Engineer: The surface this minibinder covers is an exposed strand near the N-terminus of a RidA family protein from Actinomycetota, plus a neighboring helix patch and the C-terminal proline.

The target is: MTGTSQQDRERRESSPPAPPVLTITSSDIERLNPGGLPPVAGYCQVTVARGTRTVHVSGQVGIDADGELAGPDHRSQIEQAIRNLQLALAGGGASIEQVVKSTFYVVDYSPEVMGSLAEASTAVFGTQPPVFAVTLVGVATLADPRFKVEIEATAVLP

The 63-residue starting binder is: MSRRIHYDVRLDYPKDGPNWKDDGRELLAQALVQIEAFEASGNLDAARAVREAYDELLAEVNR

Structure prediction before any mutation:
Amino acid sequence: MTGTSQQDRERRESSPPAPPVLTITSSDIERLNPGGLPPVAGYCQVTVARGTRTVHVSGQVGIDADGELAGPDHRSQIEQAIRNLQLALAGGGASIEQVVKSTFYVVDYSPEVMGSLAEASTAVFGTQPPVFAVTLVGVATLADPRFKVEIEATAVLP
Amino acid sequence: MSRRIHYDVRLDYPKDGPNWKDDGRELLAQALVQIEAFEASGNLDAARAVREAYDELLAEVNR
Repeated sequence: MTGTSQQDRERRESSPPAPPVLTITSSDIERLNPGGLPPVAGYCQVTVARGTRTVHVSGQVGIDADGELAGPDHRSQIEQAIRNLQLALAGGGASIEQVVKSTFYVVDYSPEVMGSLAEASTAVFGTQPPVFAVTLVGVATLADPRFKVEIEATAVLP
Repeated sequence: MSRRIHYDVRLDYPKDGPNWKDDGRELLAQALVQIEAFEASGNLDAARAVREAYDELLAEVNR
């Protein structure tokens, strides 16, 4: 019985139990409108973020959990898309206050869409909607011709 | 311009080990040291985050 190696004895003696561990992580999100850029409202020009995790949310559209279109108009679809965005963020462990960048894709853009966006944002967030970096662009169509809006976002977590 | 710092606090110990309450009490002691350090440095948000984890673990250990 001489086949037992020193490695076997050391493994049999086992590793010491892991000590209890307190871990603190943080994220730091700055929201900036640098001097020299045009003034903006409803979003910020720049976010600077540090954290340990990123959450990327696929584009959300104006359909509900049953797959039904919230309505034919921008206003109805924007509100549903924002609510879907909140659900998706929550599924990744994030809240809207941790979003650093969002992109809005809009079919049939007109200046009235900005009013619809403000109304939808107020309906979901109240009088203090969150502010992050935003790109909004008009597009010819989305994956379904009935879709008027698609919203994607990225968040940063501790 | 605004800035927001969020904190996550994790307490890792073997909950099904034979000495888990002693491990929990060691984490409670570590947490108190951190709370005091954050309060002394003026980082009240971090101190609050650690205190919330402390209170939850304290309740568990005393059950």

How do they meet?

Analyst: The binder's strand pairs backbone to backbone with target Val21 through Arg31, while its helices cover target Pro20, Leu22 and Ile24. All structures here, and all verdicts on whether binding rises, falls or holds, are computed rather than measured. Each candidate is compared with the parent sequence, the best design so far.

Engineer: Binder Asp12 makes a backbone hydrogen bond with target Val21. What does Asp12Val do?

Analyst: The predicted effect is strongly negative, with no reliable placement of the binder. The end of the strand may need a polar or unbranched side chain.

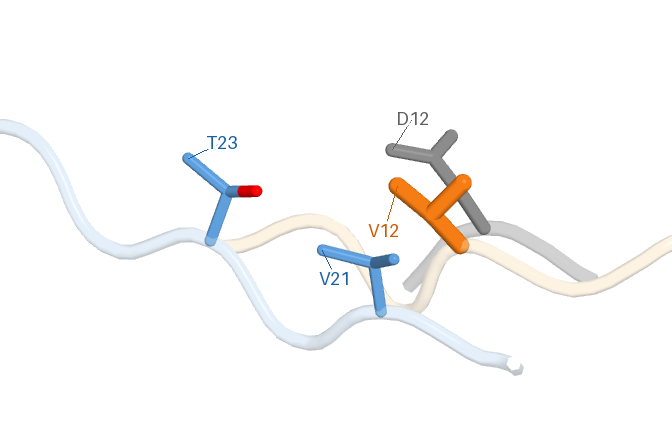
Asp12Val overlaid on the parent pose, with the old side chain gray, the new one orange, and target Val21 and Thr23 blue. Here and below, any dashes link polar atoms that lie close in one sampled model; some don't hold up in repeat predictions, and the text doesn't count them.

Engineer: Binder Arg4 pairs with the backbone of target Ile29. What about Arg4Ser?

Analyst: The modelled interface improves, and this becomes the parent sequence. Serine keeps the pairing and adds a hydrogen bond to target Arg31, which probably prefers a small hydroxyl neighbor to another positive charge.

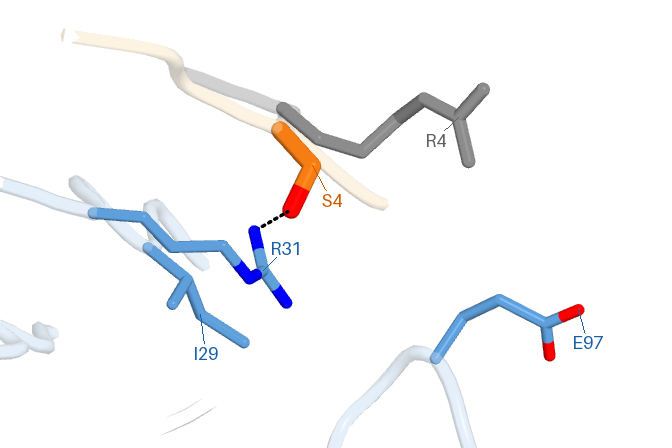
Arg4Ser beside target Ile29, Arg31 and Glu97.

Engineer: Back opposite target Val21, how does Asp12Thr fare?

Analyst: It is computed to be very unfavorable, leaving no trustworthy pose. Threonine is polar but, like valine, branches at the beta carbon, so shape is the likelier problem.

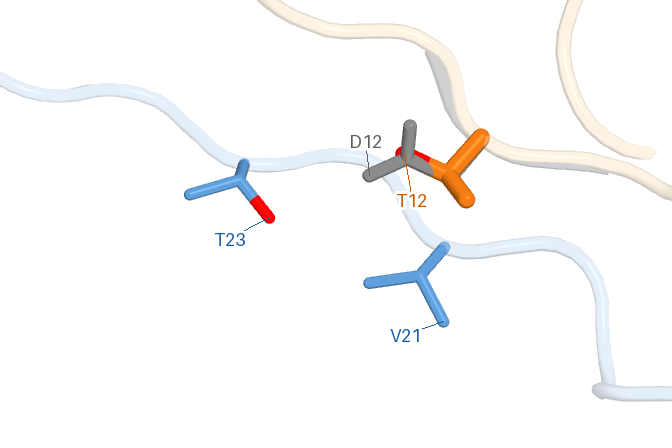
Asp12Thr overlaid on the parent pose near target Val21 and Thr23.

Engineer: Take Arg3Tyr, Tyr7Phe and Leu11Ala. Binder Arg3 touches target Glu30 and forms a salt bridge with Asp28; the other two meet target Ser26 and Leu22.

Analyst: Binding is predicted to weaken sharply, and no dependable complex emerges. A charge pair, a hydroxyl and nonpolar bulk disappear together, so the blame cannot be assigned.

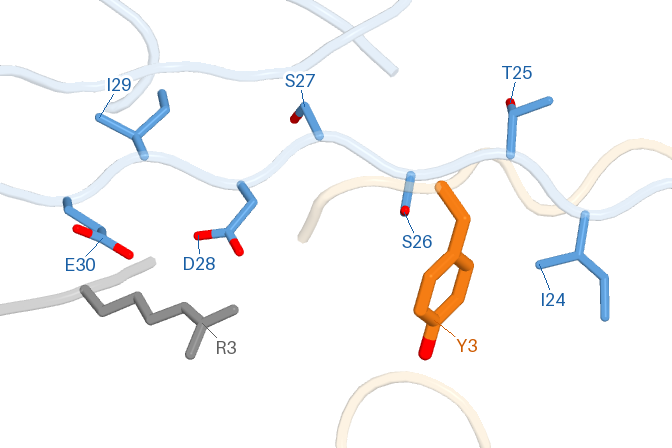
Arg3Tyr overlaid on the parent pose along target Ile24 to Glu30.

Engineer: And Ser2Asn, Ser4Thr and Asp12Asn, at positions paired with target Arg31, Ile29 and Val21?

Analyst: The predicted effect is about neutral, so the parent sequence stays. The pairings persist, threonine keeps the bond to target Arg31, and binder Asn12 adds contact with target Val21. Binder Arg10 also comes near target Arg53, and that repulsion may offset any gain.

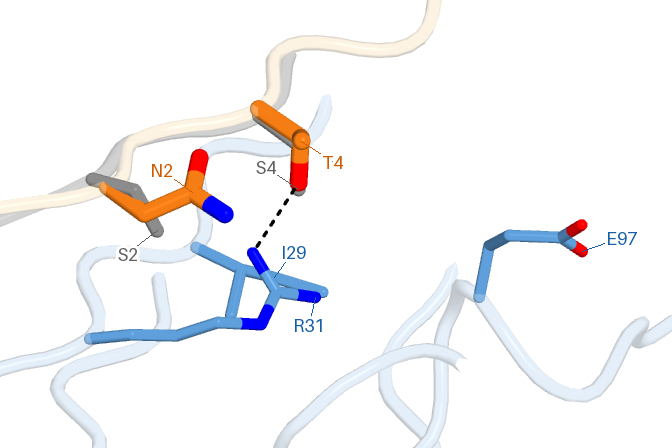
Ser4Thr and Ser2Asn with target Ile29, Arg31 and Glu97.

Engineer: Glu26, in the binder's first helix, rests against target Pro20. What follows from Glu26Leu?

Analyst: The modelled interface deteriorates severely, and the binder's position becomes uncertain. That contact alone doesn't explain why leucine fares so poorly.

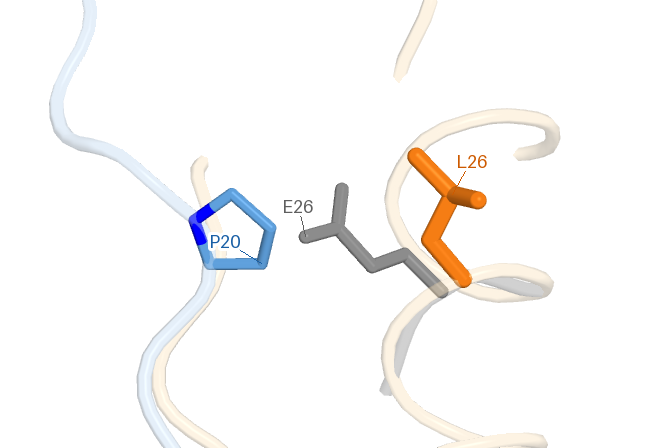
Glu26Leu overlaid on the parent pose beside target Pro20.

Engineer: Consider Ile5Val, Tyr7Arg and Leu27Val. The first two positions touch target Asp28 and Ser26, and the third spans target Pro20, Val21 and Leu22.

Analyst: This candidate is computed to be highly unfavorable, with no credible docking. Shortening binder Leu27 may uncover a nonpolar patch, though either strand replacement could contribute.

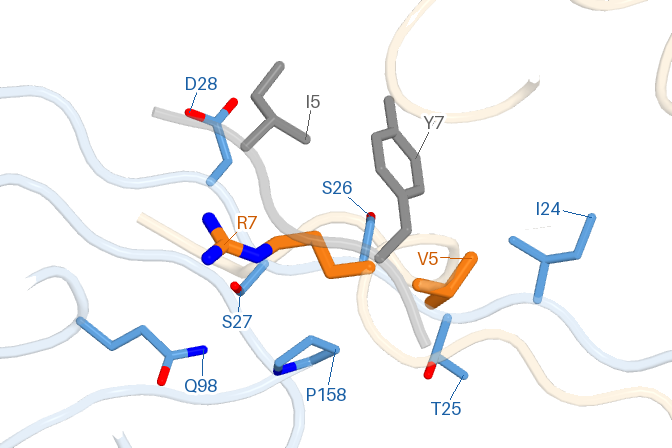
Tyr7Arg and Ile5Val overlaid on the parent pose near target Ser26, Asp28 and Gln98.

Engineer: Binder Ala31 only grazes target Leu22 from the first helix. What does Ala31Arg bring?

Analyst: A large negative predicted effect, without a settled pose. A long, charged side chain probably fits badly beside that leucine.

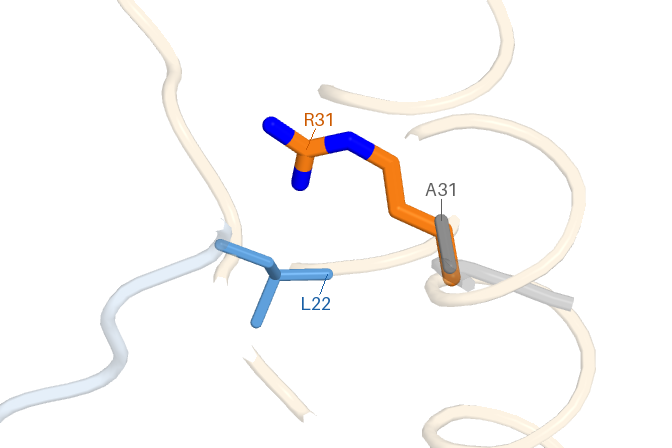
Ala31Arg overlaid on the parent pose beside target Leu22.

Engineer: What of Asp8Leu, Val9Trp and Arg10Phe, in mid-strand? Binder Asp8 pairs with target Thr25 and touches Pro158, binder Val9 meets target Ile24, and binder Arg10 pairs with target Thr23.

Analyst: They are predicted to weaken binding greatly, and the complex is no longer well defined. Tryptophan may crowd the helices around target Ile24, but its effect isn't isolated.

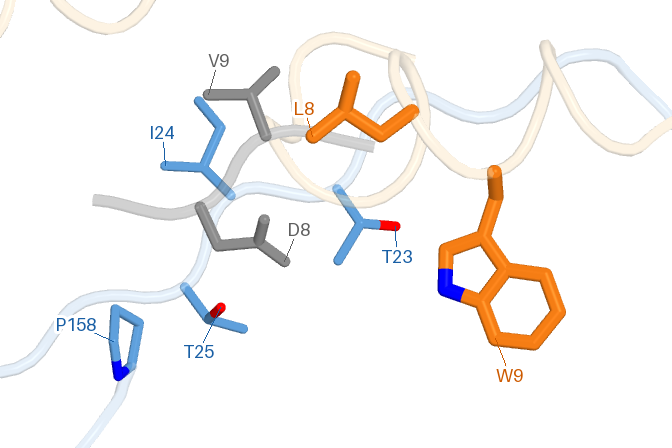
Asp8Leu and Val9Trp overlaid on the parent pose near target Ile24, Thr25 and Pro158.

Engineer: Binder His6 pairs with target Ser27 and lies against Gln98 and Pro158. How about His6Phe?

Analyst: The predicted effect is positive, and the replacement is carried forward. Phenylalanine keeps those contacts and reaches target Glu97, although binder Gln34 loses touch with target Leu22. The larger, nonpolar ring probably covers this patch better.

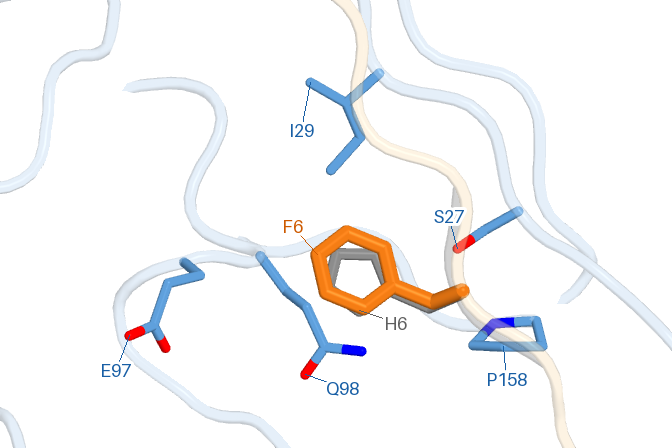
His6Phe among target Ser27, Glu97, Gln98 and Pro158.

Engineer: And Phe6Asp, exchanging the ring that meets target Glu97, Gln98 and Pro158?

Analyst: The modelled interface deteriorates drastically, with no convincing arrangement left. Aspartate likely gives up the packing while bringing a negative charge near target Glu97.

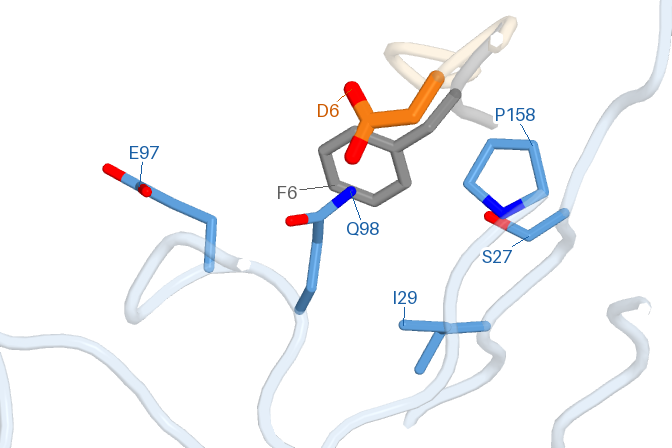
Phe6Asp overlaid on the parent pose near target Glu97, Gln98 and Pro158.

Engineer: Another candidate combines Ser4Arg, Asn19Asp and Asp23Thr. Binder Ser4 bonds to target Ile29 and Arg31, the binder's loop residue Asn19 has no lasting target partner, and its Asp23 touches target Pro20.

Analyst: It is computed to be unfavorable. Arginine keeps the backbone pairing and gains a salt bridge with target Glu97, but loses the Arg31 bond; the other positions' contacts are unchanged. This fits the earlier preference for serine, without clearing the other replacements.

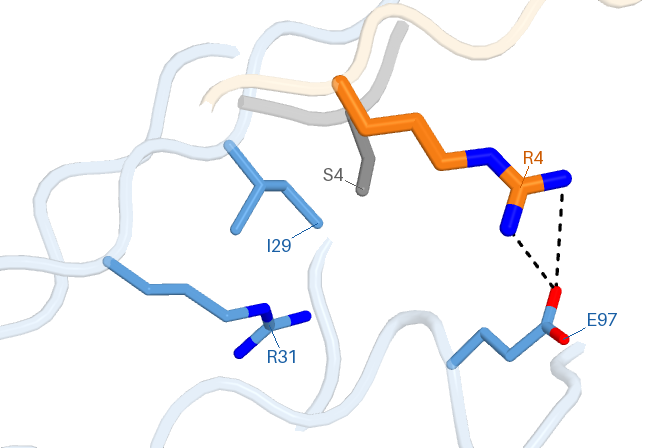
Ser4Arg with target Ile29, Arg31 and Glu97.

Engineer: What about Asp12Glu, Pro14Asn and Gln34Lys? The old residues respectively pair with target Val21, brush Ala18 and contact Ile24.

Analyst: Together they are predicted to strengthen binding, giving a new parent sequence. Glutamate, unbranched at the beta carbon, keeps the pairing, asparagine skims target Pro17, and lysine still meets target Ile24. Such similar contacts leave the gain unexplained.

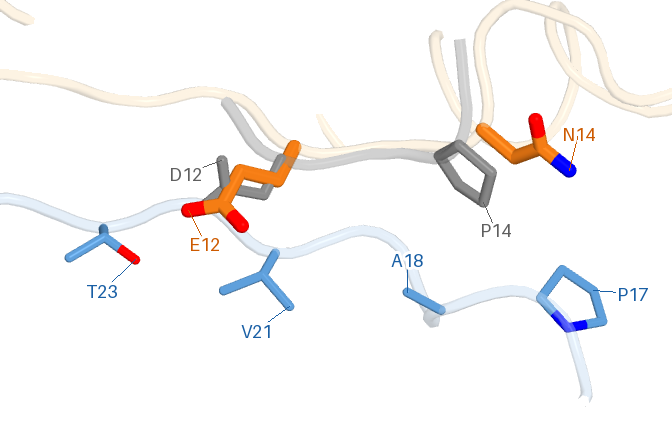
Asp12Glu and Pro14Asn near target Pro17, Ala18 and Val21.

Engineer: Now Arg10Lys, Leu11Phe and Leu32Gln. Binder Arg10 pairs with target Thr23, binder Leu11 covers target Leu22, and binder Leu32 has no consistent target contact.

Analyst: The predicted effect is strongly negative. Local contacts survive and binder Ile5 gains contact with target Gln98, but the binder's first three residues lose interactions with target Leu32, Arg31 and Asp28. That end of the strand seems to loosen, for no evident local reason.

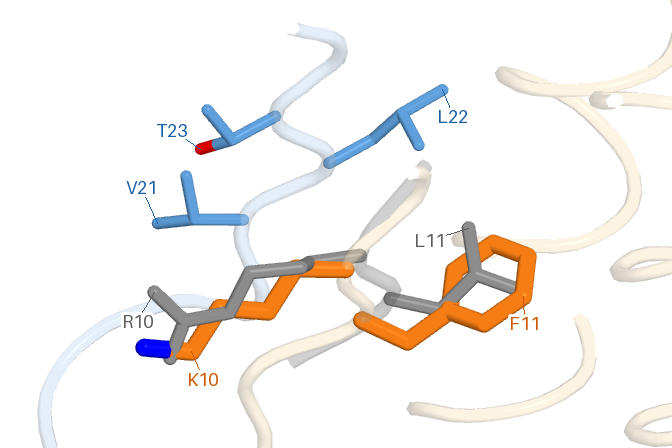
Arg10Lys and Leu11Phe opposite target Val21, Leu22 and Thr23.

Engineer: How do Phe6His, Asp8Val and Gln30Ile compare? The ring covers target Glu97, Gln98 and Pro158, the aspartate meets target Thr25 and Pro158, and the glutamine just reaches target Pro20 and Leu22.

Analyst: The modelled interface deteriorates greatly. Binder Ile30 and Val9 gain contact with target Leu22, and binder Arg3 forms a salt bridge with target Glu30. However, histidine misses target Glu97, binder Ser4 loses target Arg31, and binder Lys34 leaves target Ile24. Giving up phenylalanine plausibly explains part of the decline.

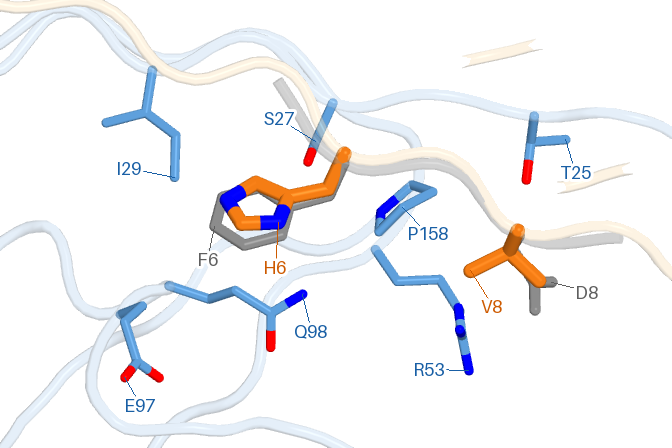
Phe6His and Asp8Val near target Thr25, Glu97, Gln98 and Pro158.

Engineer: Suppose Leu11Phe and Leu32Gln come with Gln30Met. In the binder, Leu11 again starts against target Leu22, Gln30 at its fringe, and Leu32 without a steady partner.

Analyst: This is computed to be favorable, and all three enter the parent sequence. Phenylalanine and methionine both lie against target Leu22, probably burying it better, while Gln32 stays uninvolved. The contrast with the Arg10Lys candidate suggests that gaining Met30, keeping Arg10, or both matter.

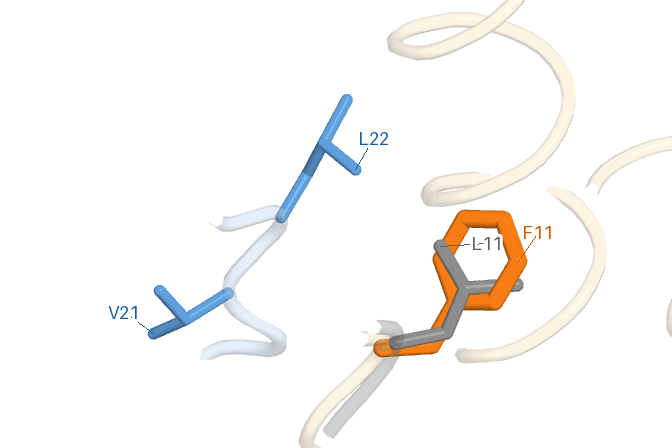
Leu11Phe beside target Val21 and Leu22.

Engineer: Binder Tyr13, in the loop after the strand, leans on target Pro20. What does Tyr13Ala do?

Analyst: It is predicted to weaken binding severely, and the binder finds no reliable position. Aromatic rings stack well on proline, and alanine is presumably too small to substitute.

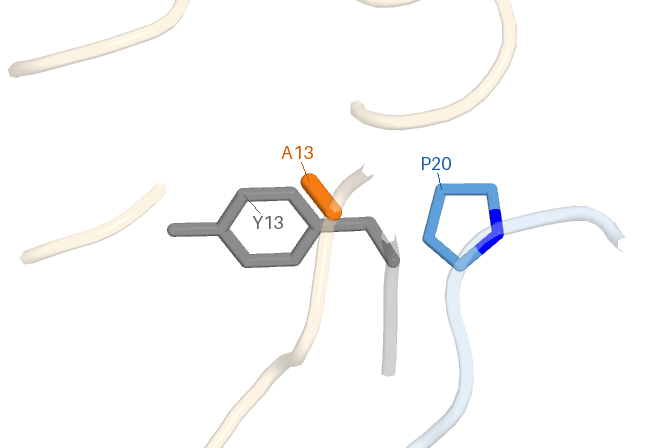
Tyr13Ala beside target Pro20.

Engineer: And Glu12Gln, Leu27Arg and Lys34Gln? These positions meet target Val21, Pro20 through Leu22, and Ile24, respectively.

Analyst: The predicted effect is very negative, with no well-defined complex. Arginine on the nonpolar patch is the likeliest cause, since earlier designs tolerate Gln34 and an amide at position 12, but it isn't tested alone.

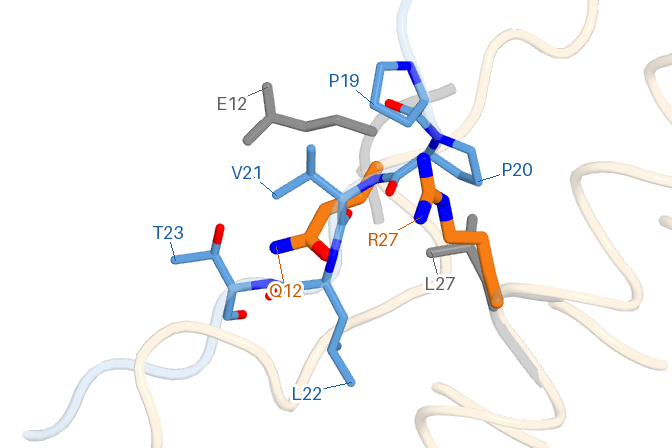
Glu12Gln and Leu27Arg overlaid on the parent pose along target Pro19 to Thr23.

Engineer: Which design comes out best overall?

Analyst: The one carrying Arg4Ser, His6Phe, Leu11Phe, Asp12Glu, Pro14Asn, Gln30Met, Leu32Gln and Gln34Lys. Its interface is confidently modelled, and it is predicted to be far better than the start.

Its sequence is: MSRSIFYDVRFEYNKDGPNWKDDGRELLAMAQVKIEAFEASGNLDAARAVREAYDELLAEVNR

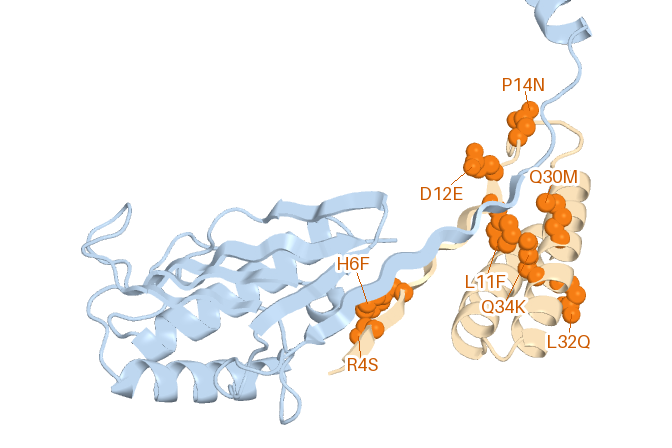
The whole final complex, with the target pale blue, the binder pale orange, and side chains that differ from the start as orange spheres.

Engineer: So what does this target want from a binder?

Analyst: The predictions favor a strand whose even positions, 2 through 12, pair with the target's backbone. Along it they prefer a small hydroxyl side chain at 4 for target Arg31, phenylalanine at 6 for target Glu97, Gln98 and Pro158, and aspartate, asparagine or glutamate at 12.

They also favor covering the target's nonpolar residues. Binder Tyr13 and Glu26 both appear important at target Pro20. In the best design, binder Phe11, Leu27 and Met30 surround target Leu22, binder Val9, Lys34, Phe38 and Val50 cover target Ile24, and binder Arg3 forms a salt bridge with target Asp28, although their separate contributions are unresolved.

On the binder, the predictions argue against beta branching at 12, aspartate at 6, removing the ring at 13, leucine at 26, and arginine at 31 and probably at 27.